Side-chain replacements in a minibinder against an alkylhydroperoxidase

The target is an alkylhydroperoxidase from Actinomycetes, or possibly one domain of it. Its binding site is mostly helical, with neighboring loops, and presents a mixture of aromatic, aliphatic and polar side chains.

Target sequence: MQPRMPNPATILPQSYKGIGNLLAAVSSGGLPTAIVELTALRVSQLNGCATCINGHATTGAKAGLTTAQMLGVSAFRTSPFFDEAQKAALELAEALTLLAGSPEEPLDDALWKRVCAHYDETQRAALILNIATSNLFNRINIAVREDVESPFWLR

The binder has 94 residues, arranged in three helices and a short C-terminal tail.

Starting sequence: SDAELRELMGLIEEAEDHFLDLVELKKNGAPPEEIIRVYDDLDEEVRAAGRRLKAAGRLATEGEARALFLIVDDAYNDIANSLLAFRQMYMPNQ

In silico complex, binder last:
Amino acid sequence: MQPRMPNPATILPQSYKGIGNLLAAVSSGGLPTAIVELTALRVSQLNGCATCINGHATTGAKAGLTTAQMLGVSAFRTSPFFDEAQKAALELAEALTLLAGSPEEPLDDALWKRVCAHYDETQRAALILNIATSNLFNRINIAVREDVESPFWLR
Amino acid sequence: SDAELRELMGLIEEAEDHFLDLVELKKNGAPPEEIIRVYDDLDEEVRAAGRRLKAAGRLATEGEARALFLIVDDAYNDIANSLLAFRQMYMPNQ
Repeated sequence: MQPRMPNPATILPQSYKGIGNLLAAVSSGGLPTAIVELTALRVSQLNGCATCINGHATTGAKAGLTTAQMLGVSAFRTSPFFDEAQKAALELAEALTLLAGSPEEPLDDALWKRVCAHYDETQRAALILNIATSNLFNRINIAVREDVESPFWLR
Repeated sequence: SDAELRELMGLIEEAEDHFLDLVELKKNGAPPEEIIRVYDDLDEEVRAAGRRLKAAGRLATEGEARALFLIVDDAYNDIANSLLAFRQMYMPNQ
């Protein structure tokens, strides 16, 4: 599939500075790498970003996710391969991605309480930012049809 | 010293120019091997500058030296974070 245009960041390169600062903030939040990758993969599935799914399959494996986990993340609620902290993070990722389905209150208080039970305030900040930036990357890559076979992913 | 911090600021400004060259390579579809090579060279130069800056920061505790350090540190973080974004957008974690 041919890209529609060069990635917006290559046209407006100040974008790298802003994106980089957000990524640095996320990585400073003390989230397990598995949580970062699970939530990014789920967001990418929900948004239908093939390039992003392929990249996170690679980085998810490096973070220690099993094939069963990565293939089953879309059915996490009924899977025995995710603990309660992982399920809470995945529900949060879904709630903050499927915004159009619940415009009045996309994130209910019961889910928020479960998130607070598993993640401290710093981790919650990183989790929210990770979900938001995953949505940002998905939208860019979908809009421009970014190449699924990135040379950096094959290294 | 002020001299070390000024040299580091110059090196960081050059790294910023080299980053724009890297971005242009990606924009124009340069061969993947060339993009990776240019990225790796730039990443090492930025990391080397970062180590020198960390050492200089231990000595720049107050006054004018501290103010200069904070300016250089901000510029260093900007280029380091730009490289992070570039890698993360096109290079999954290794």

All structures and binding effects described here are computed, and none has been measured in a laboratory. Each step alters the best design so far and is compared with it.

Step 1. The replacement K27Q removes a positive charge from binder helix 1, where the lysine rests against target T10. The variant is predicted to bind much worse. The modelling cannot place it reliably on the target, so its contacts are unknown. Lysine's charge or reach may matter here, although the contact with T10 hardly explains so large a loss. K27 stays.

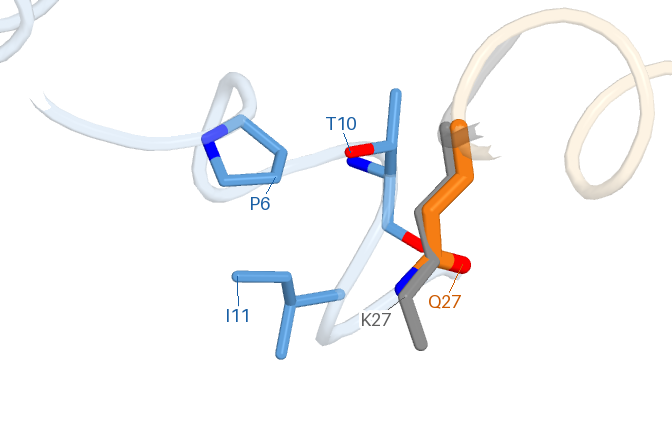
K27Q beside target P6, T10 and I11, with the old side chain in gray, the new one in orange and target residues in blue. Dashes in these pictures mark polar contacts in a single prediction; only those that persist from model to model count as bonds in the text.

Step 2. I36V+S82T changes two binder helices. I36, in helix 2, touches target F152 and R155, while S82, in helix 3, touches target Y16. The pair comes out behind in the prediction and is dropped. No dependable bound structure emerges. Valine may reach the target less well, or the branched threonine may suit its helix poorly, but the two effects cannot be separated.

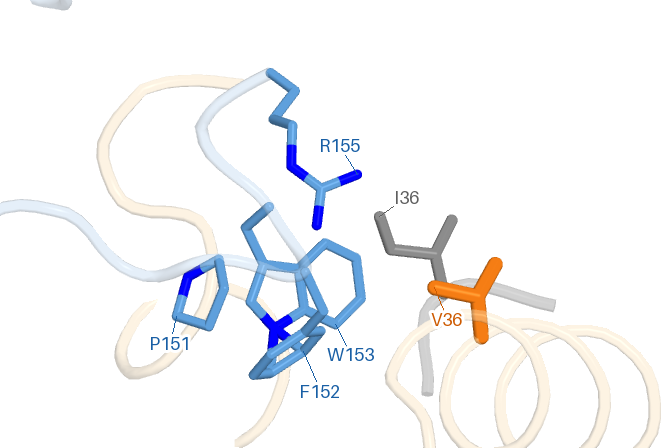
I36V with target P151, F152, W153 and R155.

Step 3. F19N+M89Y replaces two hydrophobic binder residues. F19 lies against target Y16, and M89 fits among target A9, Y16, I19 and F137. The combination is predicted to be strongly deleterious, and its binding position is uncertain. Asparagine plausibly leaves Y16 less covered, while a rigid tyrosine may not fit where flexible methionine does. Either could account for the result, and neither is kept.

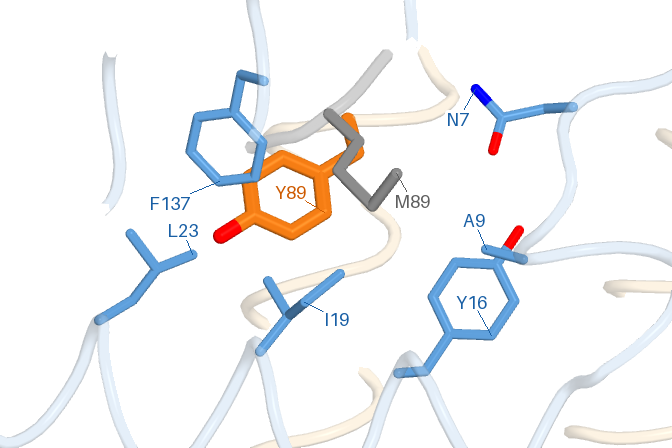
M89Y, overlaid on the earlier design's pose, among target N7, A9, Y16, I19, L23 and F137.

Step 4. In A85M+M91V, the binder exchanges an alanine that meets target Y16 and I19, and a tail methionine that meets target F152. This variant is expected to be a far weaker binder, so the starting design stands. Its placement is unresolved. An alanine in direct contact often marks a tight space, which suggests crowding at position 85, though M91V may contribute.

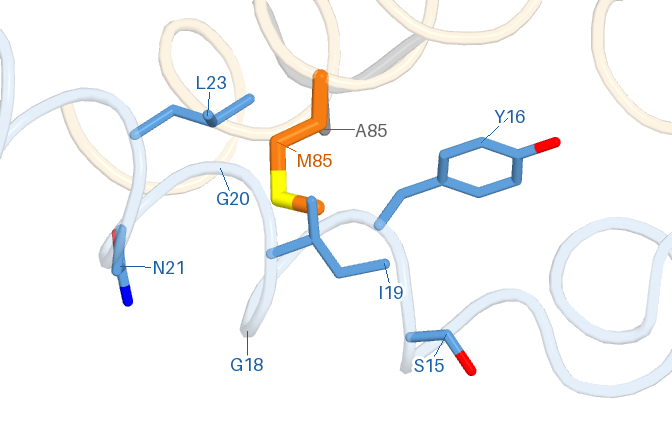
A85M, superposed on the earlier design's pose, near target Y16, I19, G20 and L23.

Step 5. N93G removes a side chain in the binder's tail that only grazes target T59. The replacement is predicted to be beneficial and is carried forward. The backbone of G93 now forms a hydrogen bond with target K62, probably because glycine allows the tail a conformation less accessible to asparagine. Binder Y90 also gains a hydrogen bond to target N7 and loses a backbone hydrogen bond with target S150. Binder D40 gives up its salt bridge to target R155, and binder F86 its contact with target F152. A single replacement can thus rearrange contacts well beyond its own position.

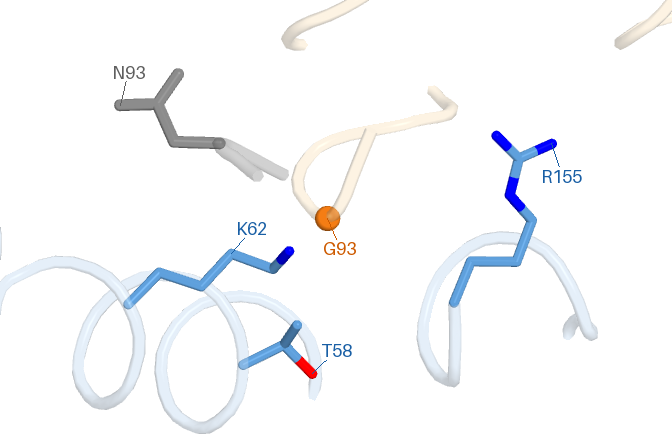
N93G near target T58, K62 and R155, with the old binder overlaid on the new pose.

Step 6. V23L+F86L enlarges binder V23, which touches target T10 and Y16, and removes the ring of binder F86, another neighbor of Y16. The variant comes out far behind the N93G design in the prediction and is discarded. There is no trustworthy model of its interface. Both positions remain hydrophobic, so the likely problem is shape at one or both.

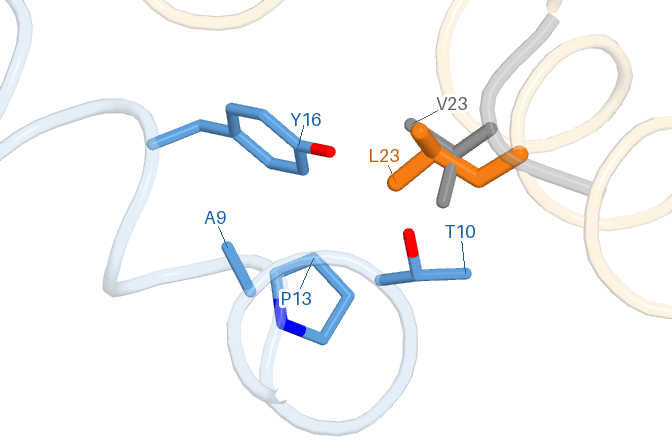
V23L beside target A9, T10, P13 and Y16.

Step 7. V23R+K27E alters adjacent turns of binder helix 1. V23 contacts target T10 and Y16, and K27 now contacts target P6 as well as T10. Together the replacements are predicted to be very harmful, and they are set aside. The complex has no well-defined arrangement. Arginine may be too large and polar for the valine's place, while the loss of K27 could suffice alone, as step 1 suggests.

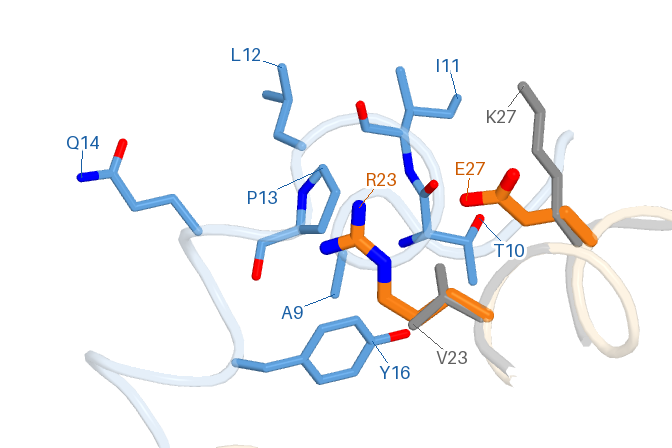
V23R+K27E, overlaid on the earlier design's pose, with target residues including T10, P13 and Y16.

Step 8. I36Y+Y90H replaces binder I36, which touches target F152 and R155, and binder Y90, which lies against target N7 and Y16 and hydrogen bonds to both. The variant is predicted to bind much better and becomes the best design so far, retaining N93G. Y36 now meets target W153. H90 still touches N7 and Y16 but hydrogen bonds only to Y16. Tyrosine may offer the tryptophan a useful aromatic surface, and the smaller histidine ring may fit its site more comfortably. Neither replacement can be credited separately.

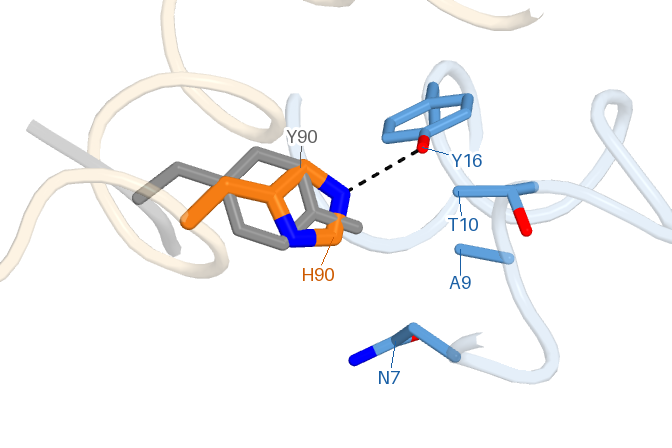
Y90H with target N7, A9, T10 and Y16.

Step 9. V23E+Q88Y changes binder V23, next to target T10 and Y16, and binder Q88, next to target L23 and F137. A much weaker binder is expected, and the pair is not adopted. E23 keeps contact with Y16 but loses T10, while Y88 keeps target L23 but loses F137. One plausible cost is the partial burial of glutamate's charge where a nonpolar valine sat, although this step alone cannot assign the loss.

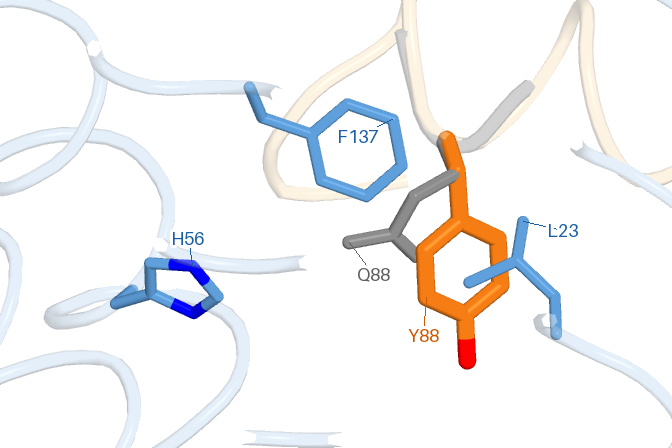
Q88Y beside target L23, H56 and F137.

Step 10. P32V+N81T replaces binder P32, which has no consistent target contact, and binder N81, which touches target G20 and hydrogen bonds to N21. The pair is predicted to be neutral, leaving the step 8 design in place. V32 reaches target F152, and T81 stays against G20 without the hydrogen bond. Either that bond is worth little or the new contact offsets its loss.

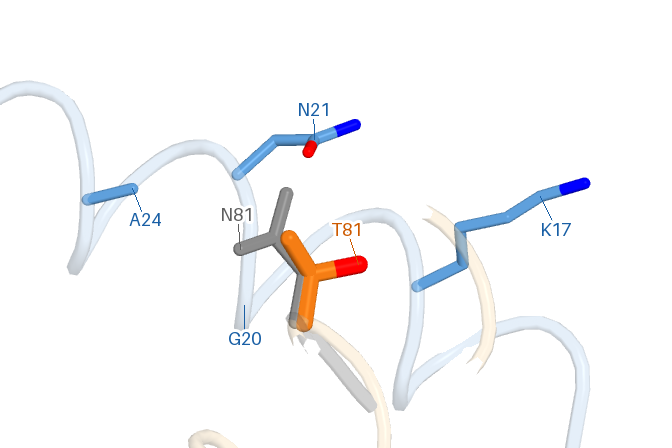
N81T with target K17, G20, N21 and A24.

Step 11. F86Y adds a hydroxyl to a binder ring that rests on target Y16. The replacement is predicted to be harmless but brings no advantage, so F86 remains. Y86 preserves the contact with Y16, while binder L84 loses touch with target A24. The two aromatic side chains appear to do much the same job.

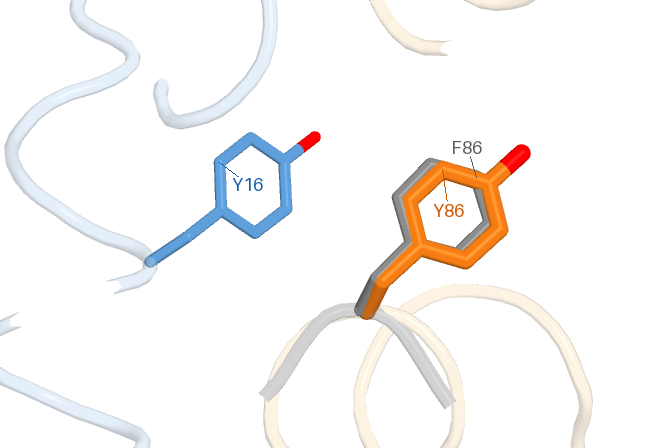
F86Y next to target Y16.

Step 12. N81G+F86L trims two residues of binder helix 3: N81, the partner of target G20 and N21, and F86, the partner of target Y16. The variant is predicted to bind worse and is not kept. G81 only brushes Y16 and G20, L86 still touches Y16, and binder L84 loses target A24. Glycine offers little packing surface and tends to destabilize a helix. F86L also features in the loss at step 6, consistent with a preference for a ring, though neither step isolates it.

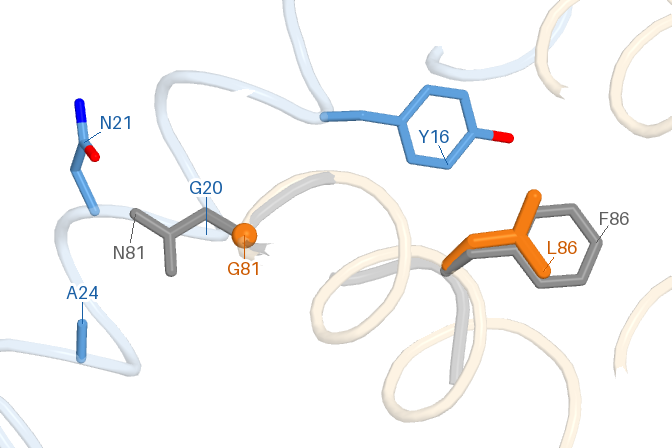
N81G+F86L with target Y16, G20, N21 and A24.

Step 13. S82F puts a large ring in place of a small binder side chain beside target Y16. It comes out about level in the prediction, and serine is retained. F82 touches target Y16 and K17, while binder D78 loses its contact with K17. Binder P32 gains a contact with target E149, and binder Y36 a hydrogen bond to it. These changes may cancel. The tolerance of phenylalanine also argues against simple bulk at position 82 as the problem in step 2.

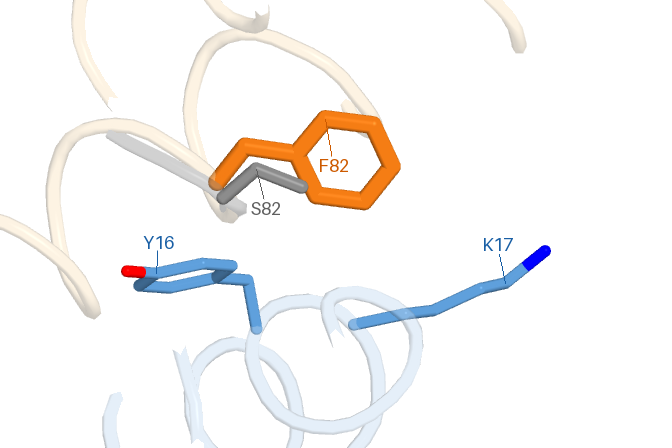
S82F beside target Y16 and K17.

Step 14. Q88L+Q94W makes two binder glutamines hydrophobic. Q88 contacts target L23 and F137, and the terminal Q94 skims target T59, K62 and W153. The effect is predicted to be neutral, so neither is carried forward. L88 retains only L23, W94 settles against W153, and binder P92 reaches target G55. Meanwhile, binder K26 loses its salt bridge to target E146, and binder L84 and M89 lose target A24 and A9, respectively. Gains at the tail seem to be balanced by losses elsewhere.

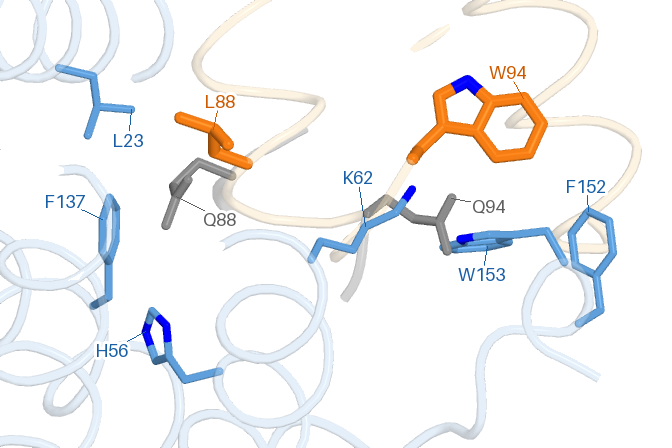
Q88L+Q94W with target L23, H56, K62, F137, F152 and W153.

Step 15. P32E+Q88Y changes binder P32, which lacks a lasting target partner, and binder Q88, which lies against target L23 and F137. The variant is predicted to bind about equally well, and the best design so far is unchanged. Y88 keeps both contacts, while E32 sits near the similarly negative target E149 with no evident net penalty. Since Q88Y is tolerated here, V23E becomes the likelier cause of the loss in step 9.

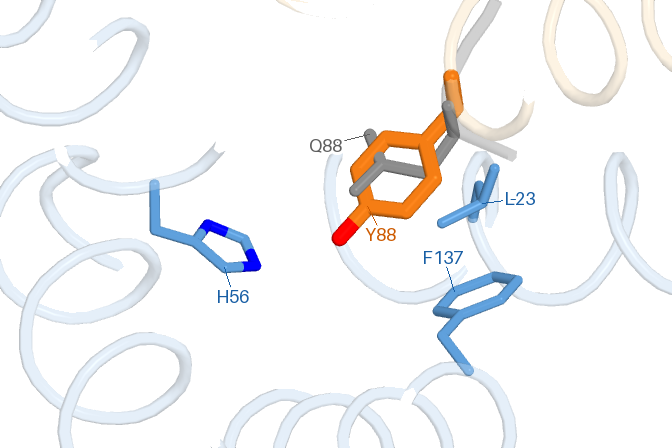
Q88Y among target L23, H56 and F137.

Step 16. L20V+H90N shortens binder L20, in marginal contact with target P13, and replaces binder H90, which touches target N7 and Y16 and hydrogen bonds to Y16. The pair is predicted to be highly deleterious and is dropped. V20 makes no persistent contact. N90 keeps the hydrogen bond but loses the ring's packing. The salt bridge from binder K26 to target E146 also disappears, as does the contact of binder K27 with target P6. A hydrogen bond alone may be insufficient at position 90, although valine could also disturb helix 1.

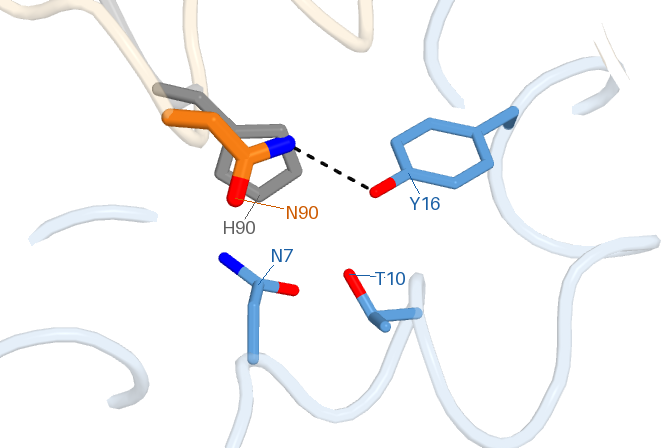
H90N near target N7, T10 and Y16.

Step 17. E33Q removes the charge from a residue of binder helix 2 that touches target F152. The result is expected to be neither a stronger nor a weaker binder, and E33 stays. Q33 has no regular target contact, binder Y36 gains a hydrogen bond to target E149, and binder L84 loses target A24. Neither the charge nor the contact of E33 appears essential.

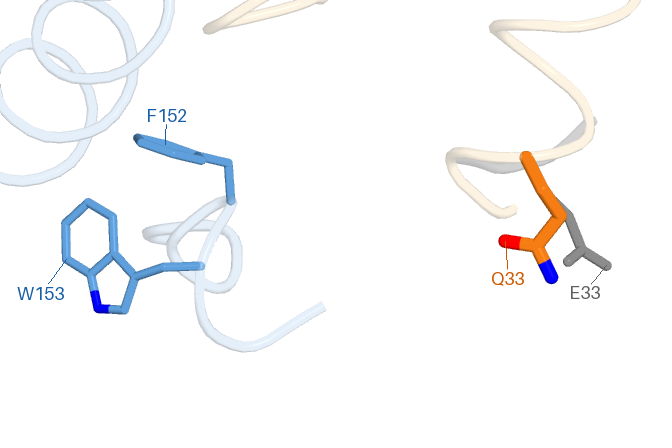
E33Q with target F152 and W153.

Step 18. L20F enlarges the binder leucine that only just reaches target P13. The replacement is predicted to be neutral and is not retained. F20 makes fuller contact with P13, but this evidently adds little, for reasons the contacts do not reveal.

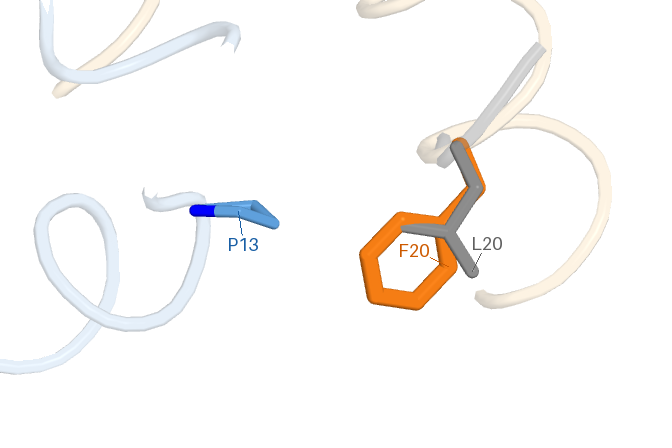
L20F beside target P13.

The best design overall is that of step 8, carrying I36Y+Y90H+N93G. It is predicted to bind much better than the start, and its interface is modelled with confidence.

Final sequence: SDAELRELMGLIEEAEDHFLDLVELKKNGAPPEEIYRVYDDLDEEVRAAGRRLKAAGRLATEGEARALFLIVDDAYNDIANSLLAFRQMHMPGQ

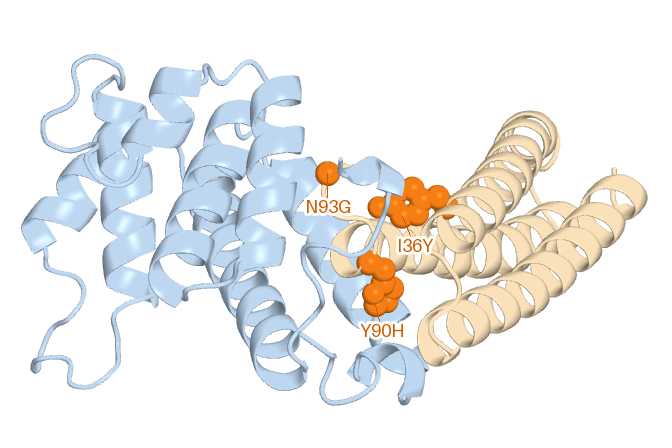
The whole final complex, with the target in pale blue, the binder in pale orange and the side chains that differ from the start as orange spheres.

The predictions favor a binder that surrounds target Y16 with closely fitting side chains, supplied here by F19, V23, S82, A85, F86, M89 and H90. They point to a compact nonpolar residue at binder position 23, a small one at 85, aromatic rings at 19 and 86, a flexible hydrophobic chain at 89, and a ring that both packs and hydrogen bonds at 90. Most of these preferences are inferred from paired replacements. Single replacements support lysine at 27, beside target P6 and T10, and glycine at 93, whose backbone reaches target K62. Tyrosine at 36, against target W153, is favored in combination with histidine at 90.

Binder positions 32, 33, 88 and 94 tolerate change without clear predicted gain, and 20 and 82 accept phenylalanine, so an added contact need not improve a design. The predictions argue against replacing K27 and, less directly, against bulk or charge at 23, bulk at 85, glycine within the helix at 81, and the removal of rings around target Y16.